# Designing a minibinder against SpoVG

The target was the putative septation protein SpoVG from the Terrabacteria group.

Target sequence: MEVTDVRLRRVNTEGRMRAIASITFDQEFVVHDVRVIDGNNGLFVAMPSKRTPDGEFRDIAHPINSGTRGKIQEAVLEAYQKAEAPQQMEYEGAGAS

Starting minibinder: SRAKEFVEFLFNFFDGWQRRAIKEFAREVRRRGVRSREEALSLAISIAEKYFGSPKMARRFARFMIENIPDDELLKEFVELVLRKQ

Co-folded model of the target and the binder:
């Protein structure tokens, strides 16, 4: 199982969340709501989870081994670096839109 | 408190694997009677390595945790708060 695309948007929140991403696996399967979290010494990637009625959290989608978790983290963090934190989202380039 | 805010942040934003690492760390700190930040960091690294396939990411996670627990009083409070979670 390989990460074949990452689409990421940077967010500017008061907390430590820095981006939300969608990950495509093997060009066939997408997972939304992957989070990039600022830990001061570097960023973390958290898989989407849902709060249950009893107040617990249940992961919606997650890797089941550390190798796949590593691939996901590397791909998402690489996409984050390329997304350039300080730029305006609404630039006007020829052919962009 | 600072420890309470940090525990709530961890549980609200991290995923189930990271939360399991956090809970295991808290259990081991209490079981072993960890008293120094160096010992706490070493323990956190060894635990995080079980949940990450990258030693670099494991150390990053462990260091992030420990730097938000600057002293032994906060470590004790952190452990108690984490162990109160499910």
């Amino acid at each position: 199982m390989e990460v074949t695309d990452v689409r990421l948007r940077r967010v500017n929140t008061e907390g430590r969340m820095r981006a939300i991403a969608s990950i495509t696996f093997d060009q066939e399967f997408v997972v939304h709501d992957v989070r990039v979290i600022d830990g001061n010494n570097g960023l973390f990637v958290a898989m989407p989870s849902k709060r249950t009625p009893d107040g617990e959290f249940r992961d919606i989608a997650h890797p089941i081994n550390s190798g796949t978790r590593g691939k996901i983290q590397e791909a998402v963090l690489e996409a984050y670096q390329k997304a350039e934190a300080p730029q305006q989202m609404e630039y006007e380039g020829a052919g962009a839109s | 408190s600072r420890a309470k805010e940090f525990v709530e942040f961890l549980f609200n934003f991290f995923d189930g694997w990271q939360r399991r690492a956090i809970k295991e760390f808290a259990r081991e700190v209490r079981r072993r009677g960890v008293r120094s930040r160096e010992e706490a960091l070493s323990l956190a690294i060894s635990i995080a390595e079980k949940y990450f396939g990258s030693p670099k990411m494991a150390r990053r996670f462990a260091r992030f945790m420990i730097e938000n627990i600057p002293d032994d009083e906060l470590l004790k409070e952190f452990v108690e708060l984490v162990l109160r979670k499910q």

All structures and outcomes here were computed rather than measured, with each mutation judged by comparing predicted interfaces.

## Around the target's F44 and I37

The first variant made the mutation R60Q in the binder's fourth helix, where the arginine lay against the target's G42 and F44 and hydrogen-bonded to the backbone of L43. The predicted ranking hardly moved, and the starting sequence remained the working design. Glutamine kept those contacts and also touched N41, suggesting that the positive charge was dispensable.

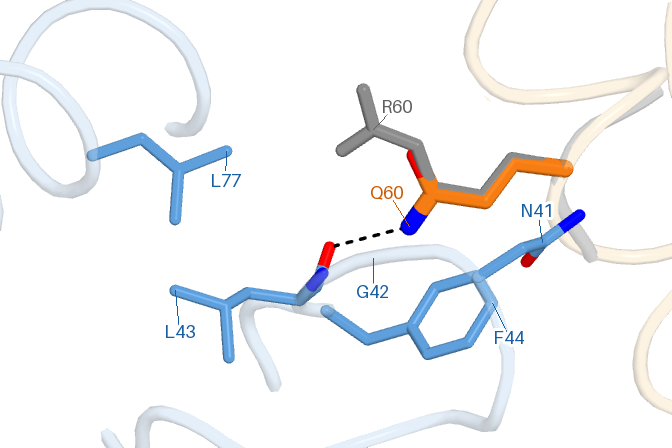
R60Q beside the target's N41, G42, L43 and F44, with the old side chain in gray, the new one in orange and target residues in blue. The close-ups each come from a single predicted structure, whose polar contacts are dashed; only those that persist from model to model count as bonds in the text.

One turn along that helix, F64N replaced a phenylalanine resting on the target's G39 and F44. This variant ranked worse and was dropped. The model could not place the binder with confidence, so no new contacts could be read. A small polar amide probably made a poor cover for that greasy patch.

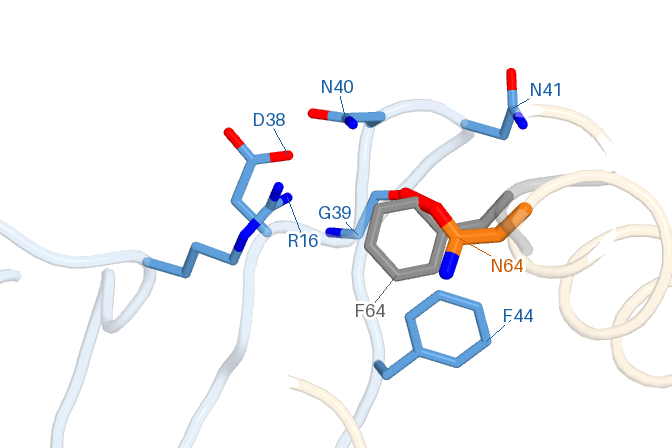
F64N with the target's G39, N41 and F44.

F13D changed a residue in the binder's first helix that leaned on the target's I37. It came out ahead in the prediction and became the working design. D13 formed a hydrogen bond involving backbone with the target's R35, and the binder's F52 gained another with Q73. Since a backbone bond need not depend on charge, the gain may have reflected a small shift in how the binder sat.

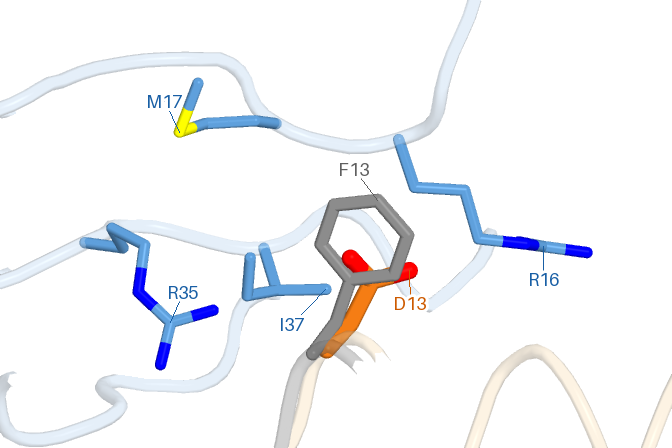
F13D near the target's R16, R35 and I37.

F64Y added a hydroxyl to the binder ring that met the target's G39 and F44. The prediction put it behind, so phenylalanine stayed. Tyrosine touched the same residues, and its hydroxyl found no hydrogen-bond partner on the target. Partly burying an unpaired polar group could account for the loss.

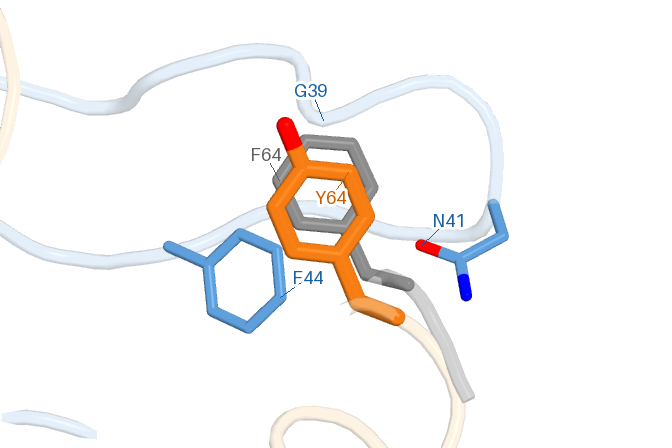
F64Y alongside the target's G39, N41 and F44.

F9Y made the same substitution in the binder's first helix, where F9 sat against the target's R16 and I37. It ranked worse and was set aside. Tyrosine preserved both contacts and even added a hydrogen bond to the backbone of D38. That bond may not have repaid the cost of stripping water from the hydroxyl.

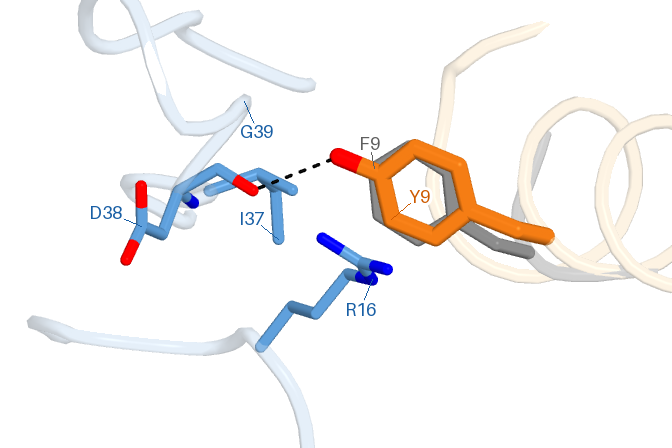
F9Y among the target's R16, I37, D38 and G39.

With F64M, the binder's ring over the target's G39 and F44 gave way to a flexible side chain. The variant ranked better and was carried forward. Methionine held both contacts, while the binder's R60 picked up a backbone hydrogen bond with N41. Taken with the asparagine and tyrosine results, this suggested that the site preferred a nonpolar group, ideally one able to mold itself to the surface.

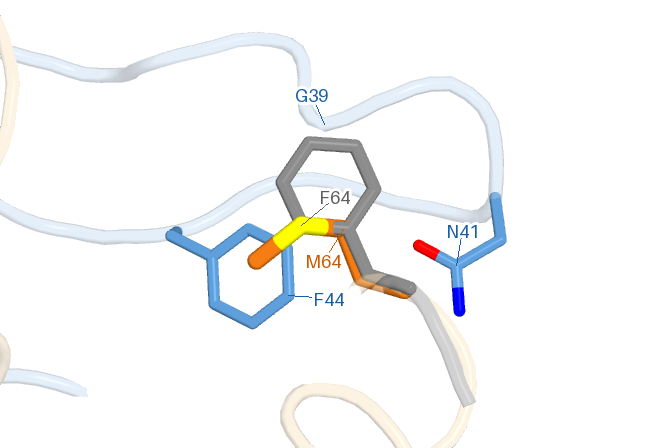
F64M next to the target's G39, N41 and F44.

## The target's helix and the neighboring surface

F52M altered a binder loop residue that lay on Q73 in the target's helix. It fell far behind in the prediction, and F52 was retained. No reliable binding pose emerged. The ring may have helped to steady the loop in this version of the binder, but there were no contacts to check that against.

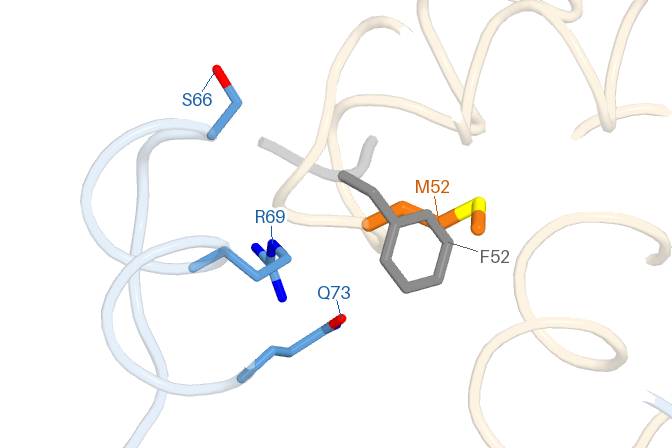
F52M facing the target's S66, R69 and Q73.

In the binder's second helix, W17T removed a bulky tryptophan that spanned the target's I64, N65 and R69. This one came out ahead and became the working design. Threonine touched only R69, so a smaller footprint did better. Perhaps the large ring had kept the surrounding interface from settling.

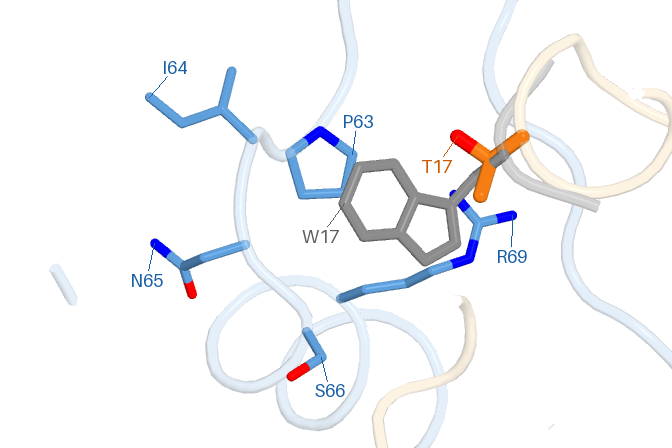
W17T with the target's I64, N65, S66 and R69.

F61L trimmed a phenylalanine in the binder's fourth helix that contacted the target's F44. The result ranked worse and was not kept. Leucine still reached F44, and a backbone-to-backbone hydrogen bond appeared between the binder's G53 and the target's S66. The likeliest explanation was that an aromatic ring fitted against F44 better than a smaller, branched side chain.

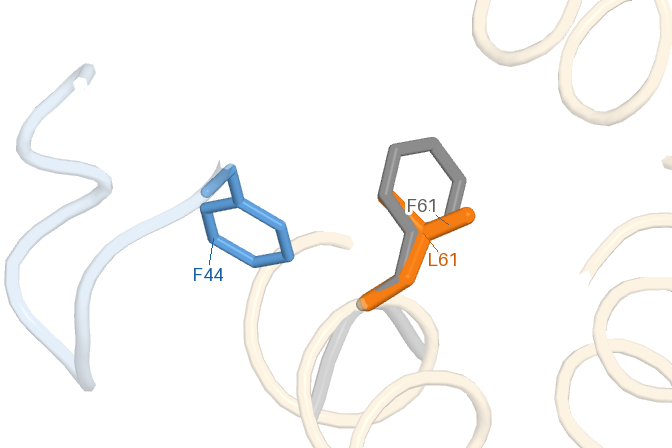
F61L and the target's F44.

T17N swapped the binder's threonine, which rested against the target's R69, for an amide of similar size. It ranked far worse, leaving threonine in place. The predicted pose was too uncertain to interpret, and why such a modest change cost so much remained unclear.

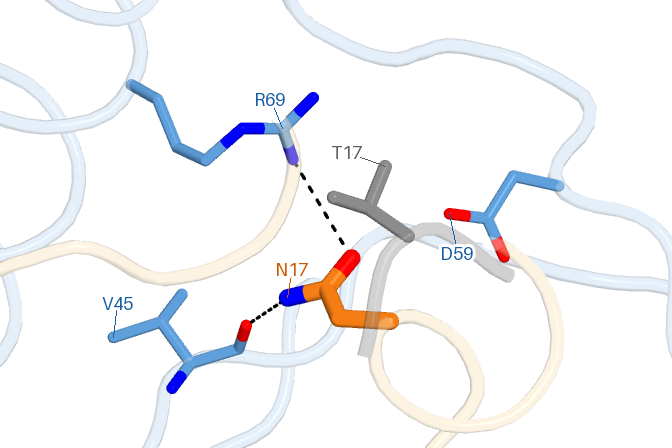
T17N near the target's V45, D59 and R69.

R60Q was then tested on the updated binder, whose arginine touched the target's G42 and F44 and made backbone hydrogen bonds with N41 and L43. The two designs came out about level, and arginine stayed. Glutamine reproduced all of these interactions, although the binder's M57 lost touch with the target's Q73. Either long polar side chain seemed able to do the job.

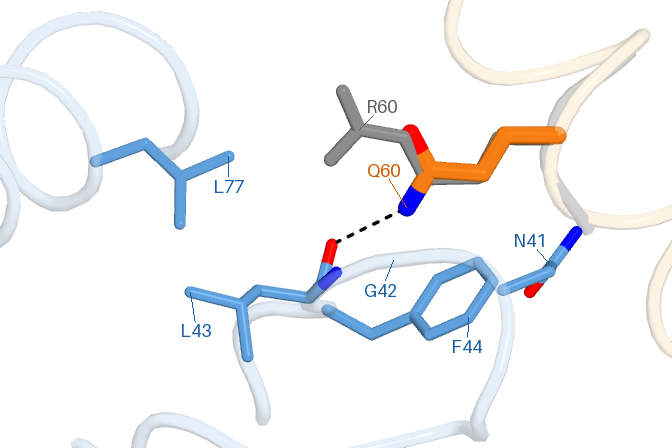
R60Q with the target's N41, G42, L43 and F44.

F52M was also revisited, now with T17 in the binder and with F52 only grazing the target's S66, R69 and Q73. The variant came out ahead in the prediction and was adopted. M52 made a backbone hydrogen bond with Q73, while contacts from the binder's R19 to the target's F57 and from M57 to Q73 disappeared.

The only sequence difference from the earlier F52M variant was W17T. That mutation may have shifted the binder enough to make the ring at position 52 expendable. A substitution that ranks far worse in one background can rank better in another.

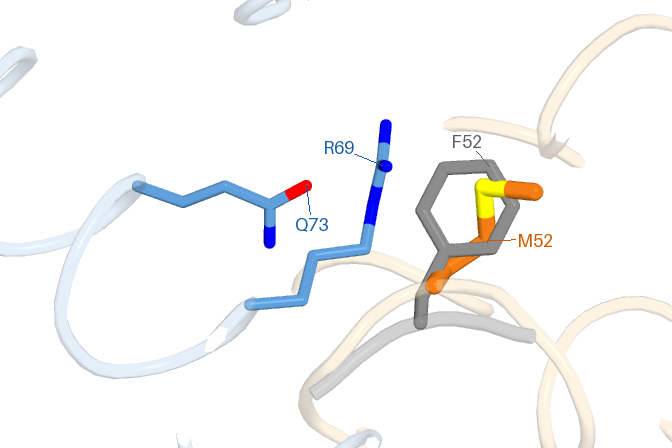
F52M beside the target's R69 and Q73.

T17D put a negative charge where the binder's threonine met the target's R69. The ranking was essentially unchanged, so the working design kept T17. Aspartate formed a salt bridge with R69, and the binder's Y51 gained a backbone hydrogen bond to the same residue. Exposed salt bridges often add little because water competes for both partners. Still, the charge might explain why aspartate was tolerated where the similarly shaped asparagine was not.

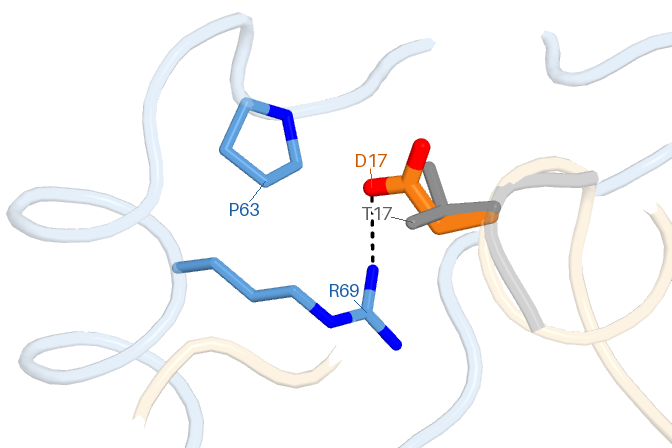
T17D with the target's P63 and R69.

## The target's loops at R16 and N41

D13W brought a large aromatic group to the binder position where aspartate touched the target's I37 and shared a backbone hydrogen bond with R35. It finished neither ahead nor behind, and D13 was retained. Tryptophan lost the R35 bond but spread across G15, R16, M17 and I37, so broader packing may have offset the loss. With both residues apparently preferable to the original phenylalanine, no simple rule of size or charge described this position.

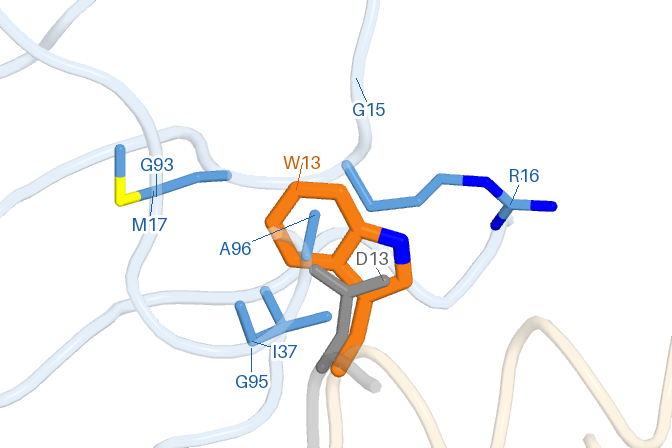
D13W against the target's G15, R16, M17 and I37.

R60Q was tried in the binder carrying M52, where arginine still contacted the target's G42 and F44 and had backbone hydrogen bonds with N41 and L43. The prediction showed no real difference, and the working design stood. Glutamine again matched every contact, which supported the idea that reach and hydrogen bonding mattered more here than charge.

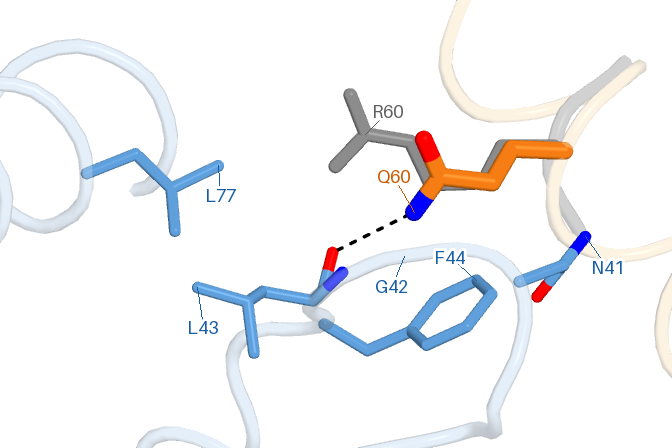
R60Q alongside the target's N41, G42, L43 and F44.

F9A cut the binder's ring against the target's R16 and I37 down to a methyl group. The variant ranked far worse and was discarded. Alanine still touched R16 but no longer reached I37, and the binder's R19 lost its hydrogen bond to the backbone of the target's F57. Together with F9Y, this pointed to a site that needed nonpolar bulk without a polar tip.

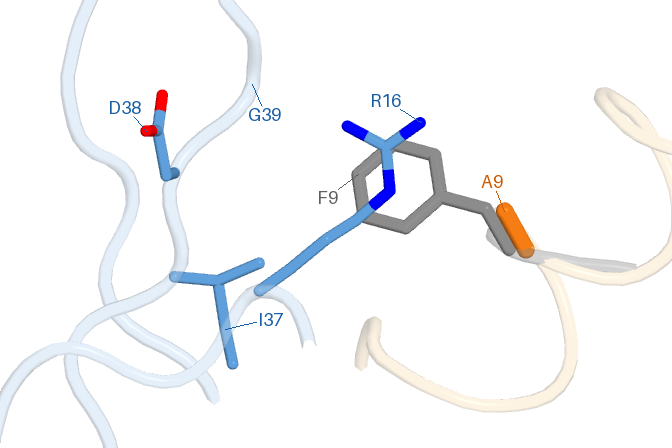
F9A with the target's R16, I37, D38 and G39.

## The whole interface

The best design carried F13D/W17T/F52M/F64M. It ranked far better than the starting minibinder, and its interface was predicted with confidence.

Final sequence: SRAKEFVEFLFNDFDGTQRRAIKEFAREVRRRGVRSREEALSLAISIAEKYMGSPKMARRFARMMIENIPDDELLKEFVELVLRKQ

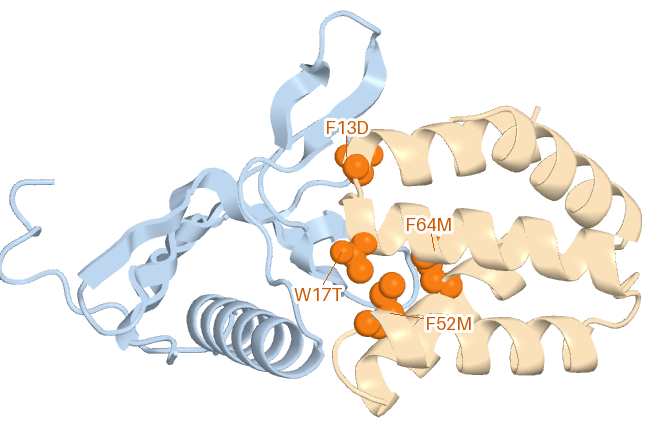
The final complex, with the target in pale blue, the binder in pale orange and side chains that differ from the start as orange spheres.

The predictions favored nonpolar cover for the target's I37 and F44. That meant phenylalanine at binder positions 9 and 61 and methionine at 64, with F14 and M57 contributing contacts that were never tested by mutation. Tyrosine at 9 or 64, alanine at 9, leucine at 61 and asparagine at 64 were all changes to avoid.

Beside the target's R69, the predictions preferred threonine or aspartate at binder position 17 over tryptophan, and strongly disfavored asparagine. Methionine at 52 helped only once T17 was present. Position 13 accepted aspartate or tryptophan, and position 60 accepted arginine or glutamine.

The modelled interface also included hydrogen bonds from the binder's D15, Q18 and R19 to the target backbone at M47, V45 and F57, plus a salt bridge from D15 to R69. Those binder residues were never varied, so their importance remained unknown. Overall, the predictions favored keeping the nonpolar core well filled, since an extra hydrogen bond or salt bridge did not reliably move a design ahead.